# Editing a minibinder against a HIT domain-containing protein

The binder covers a patch of a HIT domain-containing protein from Oribacterium, formed by a short helix near the N-terminus, part of a sheet and the surrounding loops. Several isoleucines lie on this surface among charged and polar residues. The binder, an 84-residue miniprotein, meets it with its third and fourth helices.

Target sequence: MSADCIFCKIANGEIPAKTIYEDADFRVILDIAPGTPGHALILPKSHGEDLFSLDDAVLQKVFPLAKRVAKAIMKATGAKGCNIVQNNGEVAGQTVHHFHVHIIPRFGTEGNIVSWNPSGYADGEMEVLQEKMVKELHG

Starting binder sequence: NLNRMRRYKKMKKELEEIHQKFLGGASREEIKAGFRRLLRKYPEFEEQVPMEMVPLFKKLKMSREQQDEITSALVDVLKELRAQ

Co-folded model of the target and the binder:
């Protein structure tokens, strides 16, 4: 847990950024390399590397804030929809190891931003995985 | 306007050069001197400089420690400028 993390420094105001919202727990800033106009980041002021390490008391406030902020962004930009994206781990695209939520306005003209190539299961593989996942949730 | 866009591109290039020198072993004082020059040359972009470092962390595959260390150097320089 690093006091020198760039998102910690931005969230607590030591490093300036284009802020659109601030409270005791969060700062919301504009991404300067936006996927689309109005792309914003929700930054908790407390340091947690990802979804799994962020304090639950802070985490439970994230989606209510994202809802409020996304509505305001869509009104201000004229966006027709939005993506809410939170990445955990470098393999999932996380660069800075400070939990943050992207709000990405969508206009229908920008092509793929959040997508995947569908795949499938061989016979019985889905059911085997289902059983393993259920066991992990109970144990 | 075109002049502001041209200056922004130059700022981004010089910011990347600071990061490349850091990865090449430049001392903390050399890196701070680079940030001082950058912020004095492009004061209109002071708020954009920190966020432009995030894409560089990804592009240059900087470790967590490297990200934190160069961030610390920028914070020191920002504190110096605010004290003036």

All structures and outcomes here are model predictions, and none comes from an experiment. Each candidate is made from the best design so far, called the reference, and is compared with it.

## T71E

Binder Thr71, in helix 4, rests against target Ile6. With glutamate in its place, the candidate ranks far worse, and threonine stays. No reliable binding pose emerges, so there are no new contacts to read. A likely cause is that a longer, charged side chain must give up water to sit beside a nonpolar one.

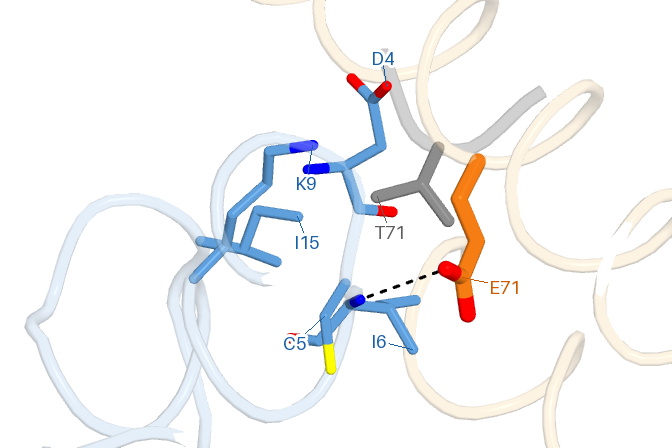
T71E near target Asp4, Cys5, Ile6, Lys9 and Ile15, with the old side chain in gray, the new one in orange and target residues in blue. In every panel, a dashed line is a polar contact in that particular model; the discussion ignores those that don't recur across predictions.

## P50I

Binder Pro50, in helix 3, touches target Ile15. Isoleucine here is computed to be unfavorable and is dropped. It reaches target Ile10, Ile15 and Pro16, but binder Glu52 loses target Ile32 and binder Val75 loses target Ile15. The branched side chain may prop the two surfaces apart, gaining local contacts at the expense of others.

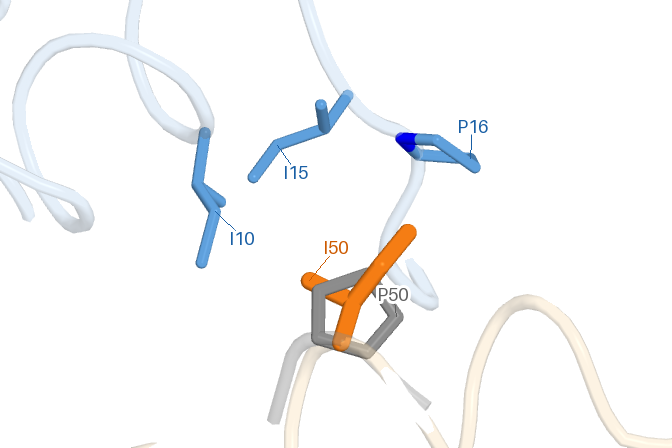
P50I beside target Ile10, Ile15 and Pro16.

## R64S + E65K

In helix 4, binder Arg64 forms a salt bridge with target Glu49 and lies against target His97, while binder Glu65 has no lasting target contact. The candidate with serine and lysine ranks better and becomes the reference.

Ser64 touches target Met1 instead. Elsewhere, binder Glu47 loses its salt bridge to target Lys18, and binder Leu78 leaves target Ile15. These contacts do not explain the gain, and neither edit can be credited alone.

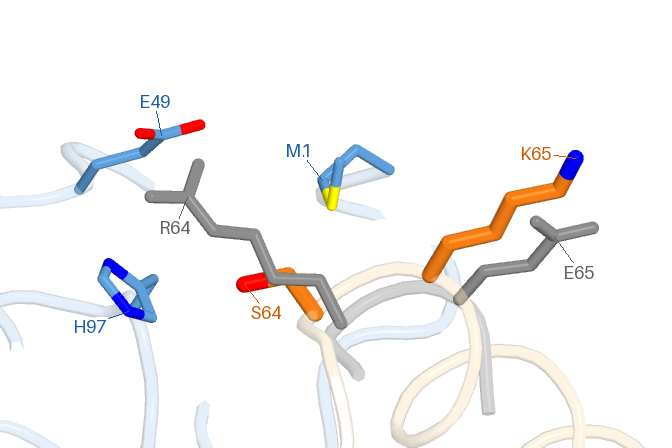
R64S + E65K with target Met1, Glu49 and His97.

## M53Y + Q67L

Binder Met53, in helix 3, grazes target Ile6, and binder Gln67, in helix 4, hydrogen-bonds to the backbone of target Thr95. Changing them to tyrosine and leucine is predicted to be very harmful, so the reference stands. The binder can no longer be placed with confidence. Leucine's side chain cannot make the hydrogen bond, and tyrosine may be too bulky for the methionine site; either could be responsible.

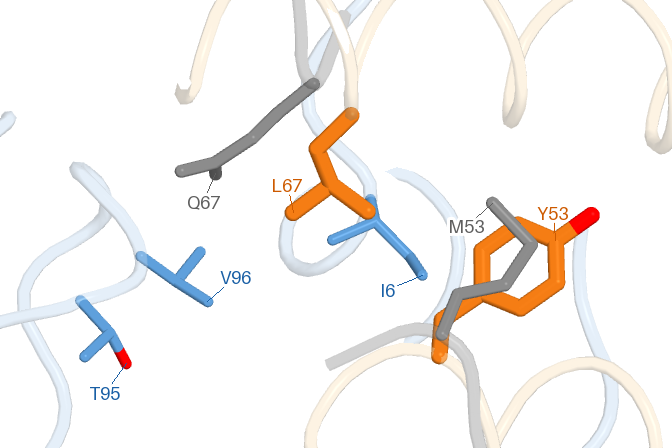
M53Y + Q67L near target Ile6, Thr95 and Val96.

## P55H

Binder Pro55 sits in helix 3 without a consistent partner on the target. Histidine is computed to be favorable and is carried forward.

His55 hydrogen-bonds to target Asp31 and touches target Ala33. Binder Glu47 regains its salt bridge with target Lys18 and binder Glu46 meets target Pro16, although binder Met51 loses target Ile10. The new hydrogen bond probably helps. Replacing proline, which lacks a backbone NH, may also steady the helix.

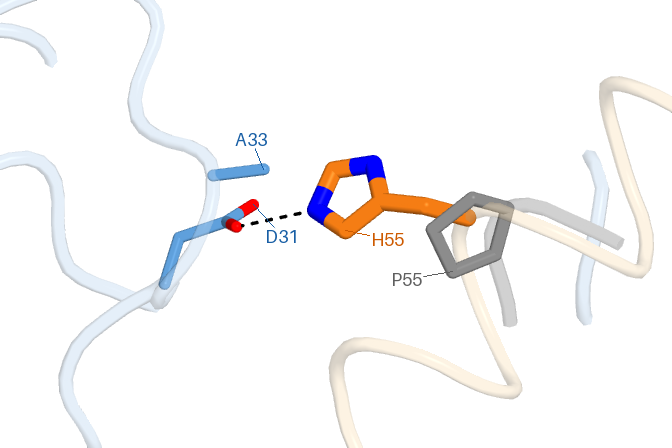
P55H with target Asp31 and Ala33.

## P50E

Binder Pro50 now lies against target Ile10 and Ile15. The glutamate candidate ranks far worse and is set aside. Glu50 keeps both contacts and adds target Ala17, while binder Leu78 reaches target Pro16. As with isoleucine, a larger side chain may crowd this site, and a charge pressed against two isoleucines probably adds to the cost.

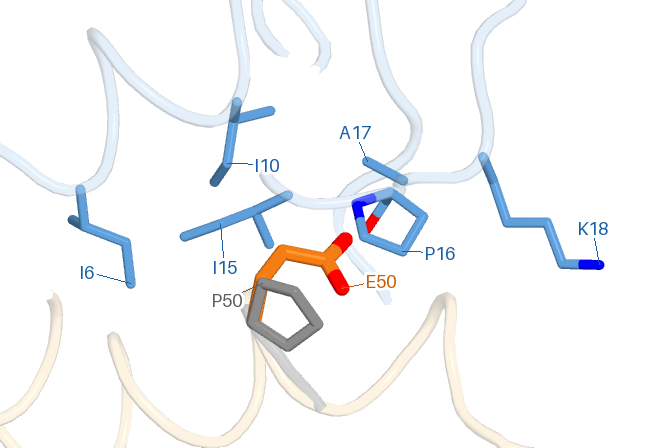
P50E among target Ile6, Ile10, Ile15, Pro16, Ala17 and Lys18.

## M51L

From helix 3, binder Met51 reaches target Phe7, Ile29, Asp31, Ile32 and Leu41. Leucine is predicted to be harmless but brings no gain, so methionine remains. Leu51 no longer touches target Phe7 or Leu41, and binder His55 loses its hydrogen bond to target Asp31. The remaining nonpolar contact may be enough, which suggests that the lost interactions are not essential.

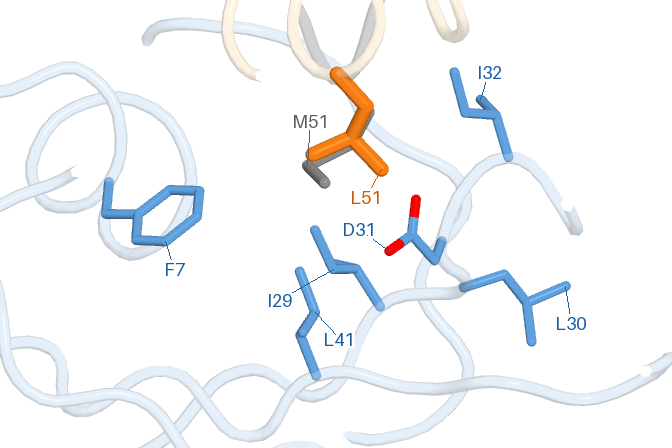
M51L with target Phe7, Ile29, Leu30, Asp31, Ile32 and Leu41.

## N1S + Q48Y

Binder Asn1, in the loop at the start of the chain, makes no stable target contact; binder Gln48, in helix 3, touches target Ile32. Serine and tyrosine together are predicted to be helpful, and both enter the reference.

Ser1 also has no steady partner, while Tyr48 lies against target Lys18 and Ile32. Target Pro16 gains contact with binder Pro50 and loses it with binder Glu46. An aromatic ring suits both isoleucine and the hydrocarbon stem of lysine, a plausible benefit, though neither edit is tested alone.

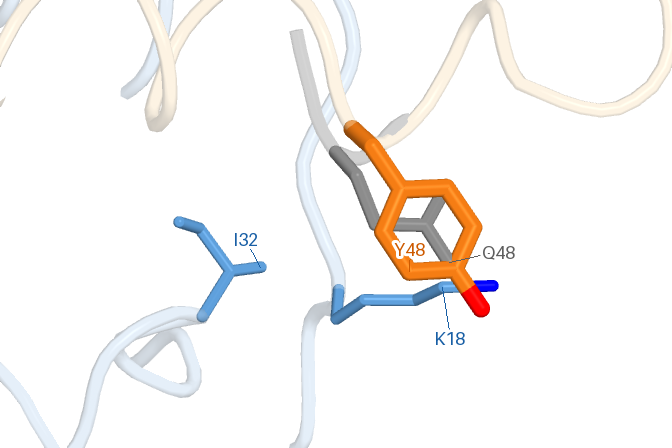
Q48Y beside target Lys18 and Ile32.

## H55F + K58L

Binder His55 hydrogen-bonds to target Asp31 and touches target Ile32 and Ala33. One turn along helix 3, binder Lys58 leans on target Thr95. With phenylalanine and leucine, the candidate ranks worse, and neither edit is kept.

Phe55 holds no lasting contact, and Leu58 only brushes target Thr95. Target Pro16 trades binder Pro50 for binder Glu46. This polar part of the surface seems to suit polar partners, but the effects of the two edits cannot be separated.

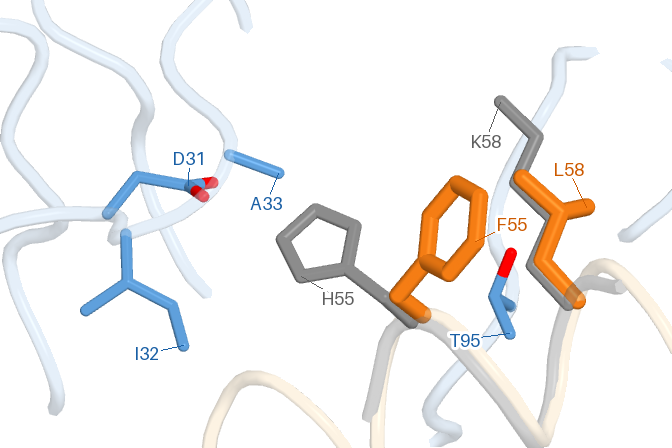
H55F + K58L with target Asp31, Ile32, Ala33 and Thr95.

## D68A + L74P

In helix 4, binder Asp68 contacts target Asp4, and binder Leu74 lightly touches target Ile15. The change to alanine and proline is computed to be unfavorable, leaving the reference as it is.

Ala68 still meets target Asp4, Pro74 sits against target Ile15, and binder Leu78 gains target Pro16. The contacts show no obvious loss. Proline may strain the helix, although a cost from the alanine cannot be excluded.

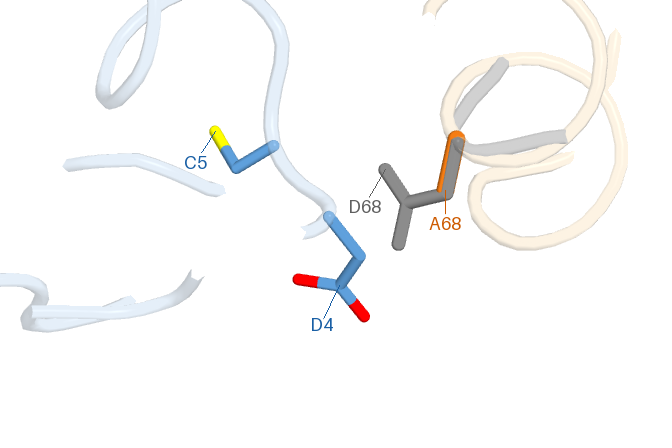
D68A next to target Asp4 and Cys5.

## M53Q + L78R

In this reference, binder Met53 rests on target Ile6 and binder Leu78, in helix 4, on target Ile15. The candidate with glutamine and arginine ranks far worse and is discarded.

Gln53 still touches target Ile6. Arg78 leaves target Ile15, hydrogen-bonds to the backbone of target Glu14 and contacts target Pro16. Both edits take a nonpolar partner away from an isoleucine, which probably outweighs the new bond, though the share of each is unknown.

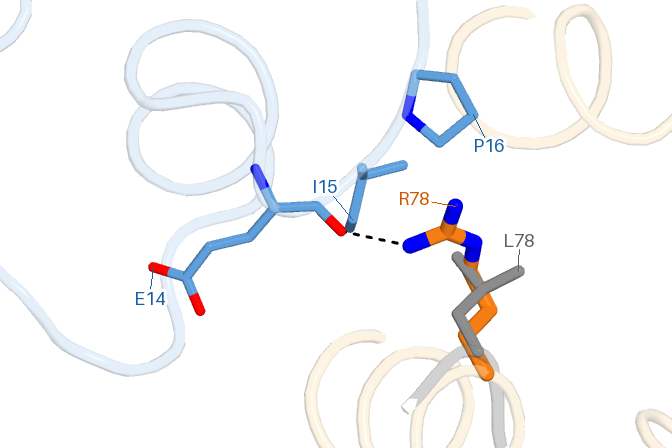
L78R with target Glu14, Ile15 and Pro16.

## P50G

Binder Pro50 contacts target Ile10, Ile15 and Pro16. With glycine there, the candidate ranks better and takes over as the reference.

Gly50 only skims target Ile6, Ile10 and Ile15. Binder Glu46 picks up target Pro16, and binder Glu47 shifts from that residue to target Ala17. Read alongside isoleucine and glutamate, this suggests that position 50 has little room, and that removing its side chain lets helix 3 settle more comfortably.

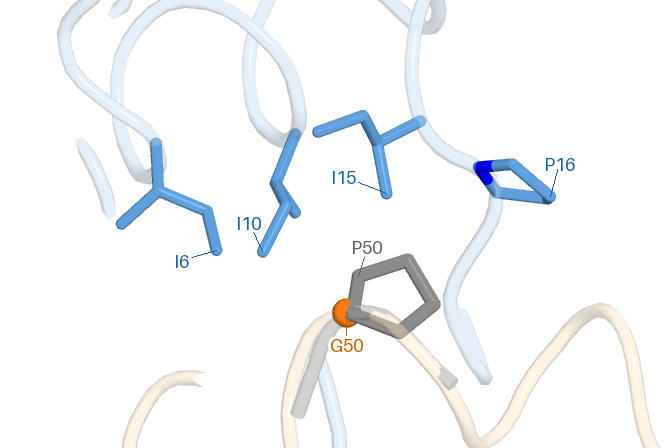
P50G near target Ile6, Ile10, Ile15 and Pro16.

## K79N

Binder Lys79, in helix 4, makes marginal contact with target Glu14. Asparagine is computed to be neutral and is not adopted. Asn79 has no persistent target contact, so the opposite charges of the original pair probably contribute little at this edge.

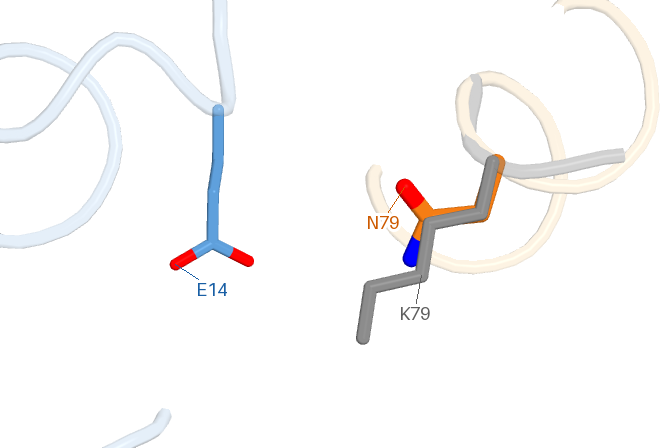
K79N beside target Glu14.

## T71W

Binder Thr71 still sits against target Ile6. Tryptophan is predicted to be very harmful, and threonine is retained.

Trp71 spreads over target Asp4, Cys5, Ile6 and Lys9. Meanwhile binder Met53 loses target Ile6, binder Asp68 loses target Asp4, and binder Gln67 loses its hydrogen bond to target Thr95. The large ring likely wedges its neighbors away. Together with the glutamate result, this points to a site that needs a compact side chain.

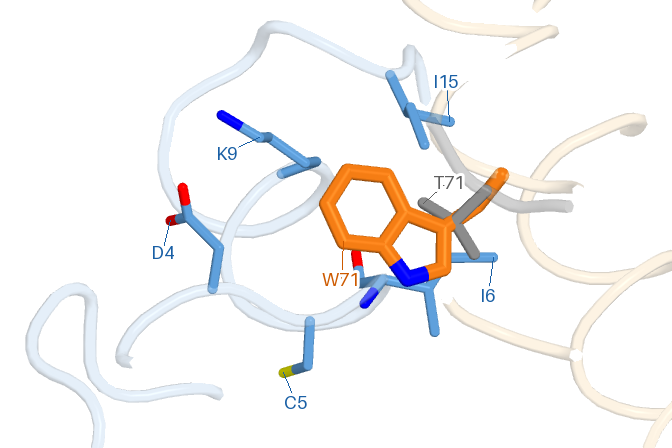
T71W with target Asp4, Cys5, Ile6, Lys9 and Ile15.

## M51L + F57L

Binder Met51 contacts target Phe7, Ile29, Asp31, Ile32 and Leu41, and binder Phe57, also in helix 3, covers target Ile6. Leucine at both positions ranks worse, so both original residues stay.

Leu51 again loses target Phe7 and Leu41, while Leu57 keeps target Ile6. Binder Gln67 loses its bond to target Thr95, and new contacts appear at target Glu14 and Pro16. Since M51L alone is neutral in an earlier reference, suspicion falls on F57L or the combination: leucine may fill the space less well than the ring.

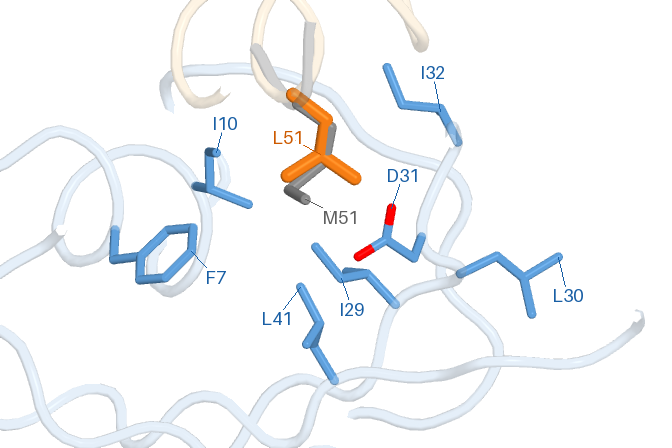
M51L among target Phe7, Ile10, Ile29, Leu30, Asp31, Ile32 and Leu41.

## K58N

Binder Lys58 lies against target Thr95. The asparagine candidate ranks about the same, and the reference keeps lysine. Asn58 preserves the contact and adds a hydrogen bond to that threonine. Such a bond may simply replace one made with water, giving little net gain.

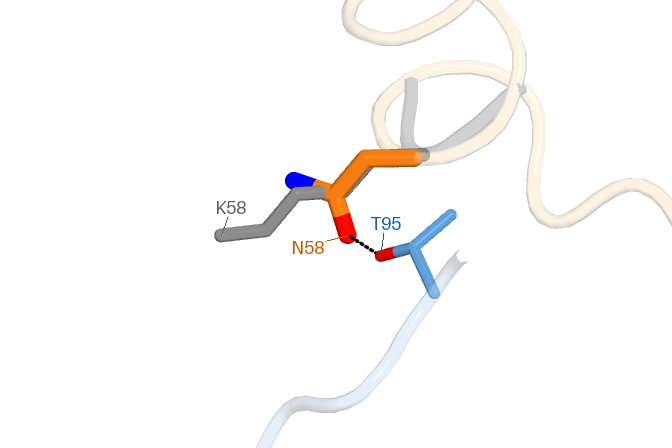
K58N next to target Thr95.

## The design with N1S + Q48Y + P50G + P55H + R64S + E65K

The best design overall carries these six edits. It ranks far better than the starting binder, and its interface is predicted with confidence.

Final binder sequence: SLNRMRRYKKMKKELEEIHQKFLGGASREEIKAGFRRLLRKYPEFEEYVGMEMVHLFKKLKMSSKQQDEITSALVDVLKELRAQ

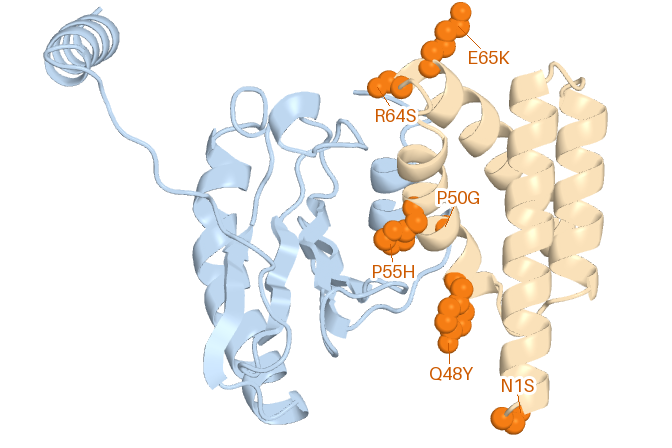
The whole final complex, with the target in pale blue, the binder in pale orange and side chains that differ from the start as orange spheres.

## What this target wants from a binder

The predictions favor nonpolar cover for the target's isoleucines. Binder Met53, Val54, Phe57 and a compact Thr71 surround target Ile6, while binder Leu74, Val75 and Leu78 cover target Ile15. Methionine at binder position 51 meets target Ile29 and Ile32, with leucine tolerated as a single edit. Binder Tyr48, introduced as one of a pair, spans target Ile32 and Lys18. At binder position 50, glycine is the most favorable residue tried.

Around this core, the favored design makes polar contacts: binder His55 with target Asp31, binder Glu47 with target Lys18, and binder Gln67 and Arg82 with the target backbone at Thr95 and Glu14, respectively. Binder positions 58 and 79 accept either lysine or asparagine.

The predictions argue against bulk or negative charge at binder positions 50 and 71. Paired edits suggest, less firmly, avoiding polar residues at 53 and 78, nonpolar replacements at 55, 58 and 67, a smaller side chain at 57 and proline within helix 4. Overall, they favor side chains that fit the available space over those that merely touch more of the target.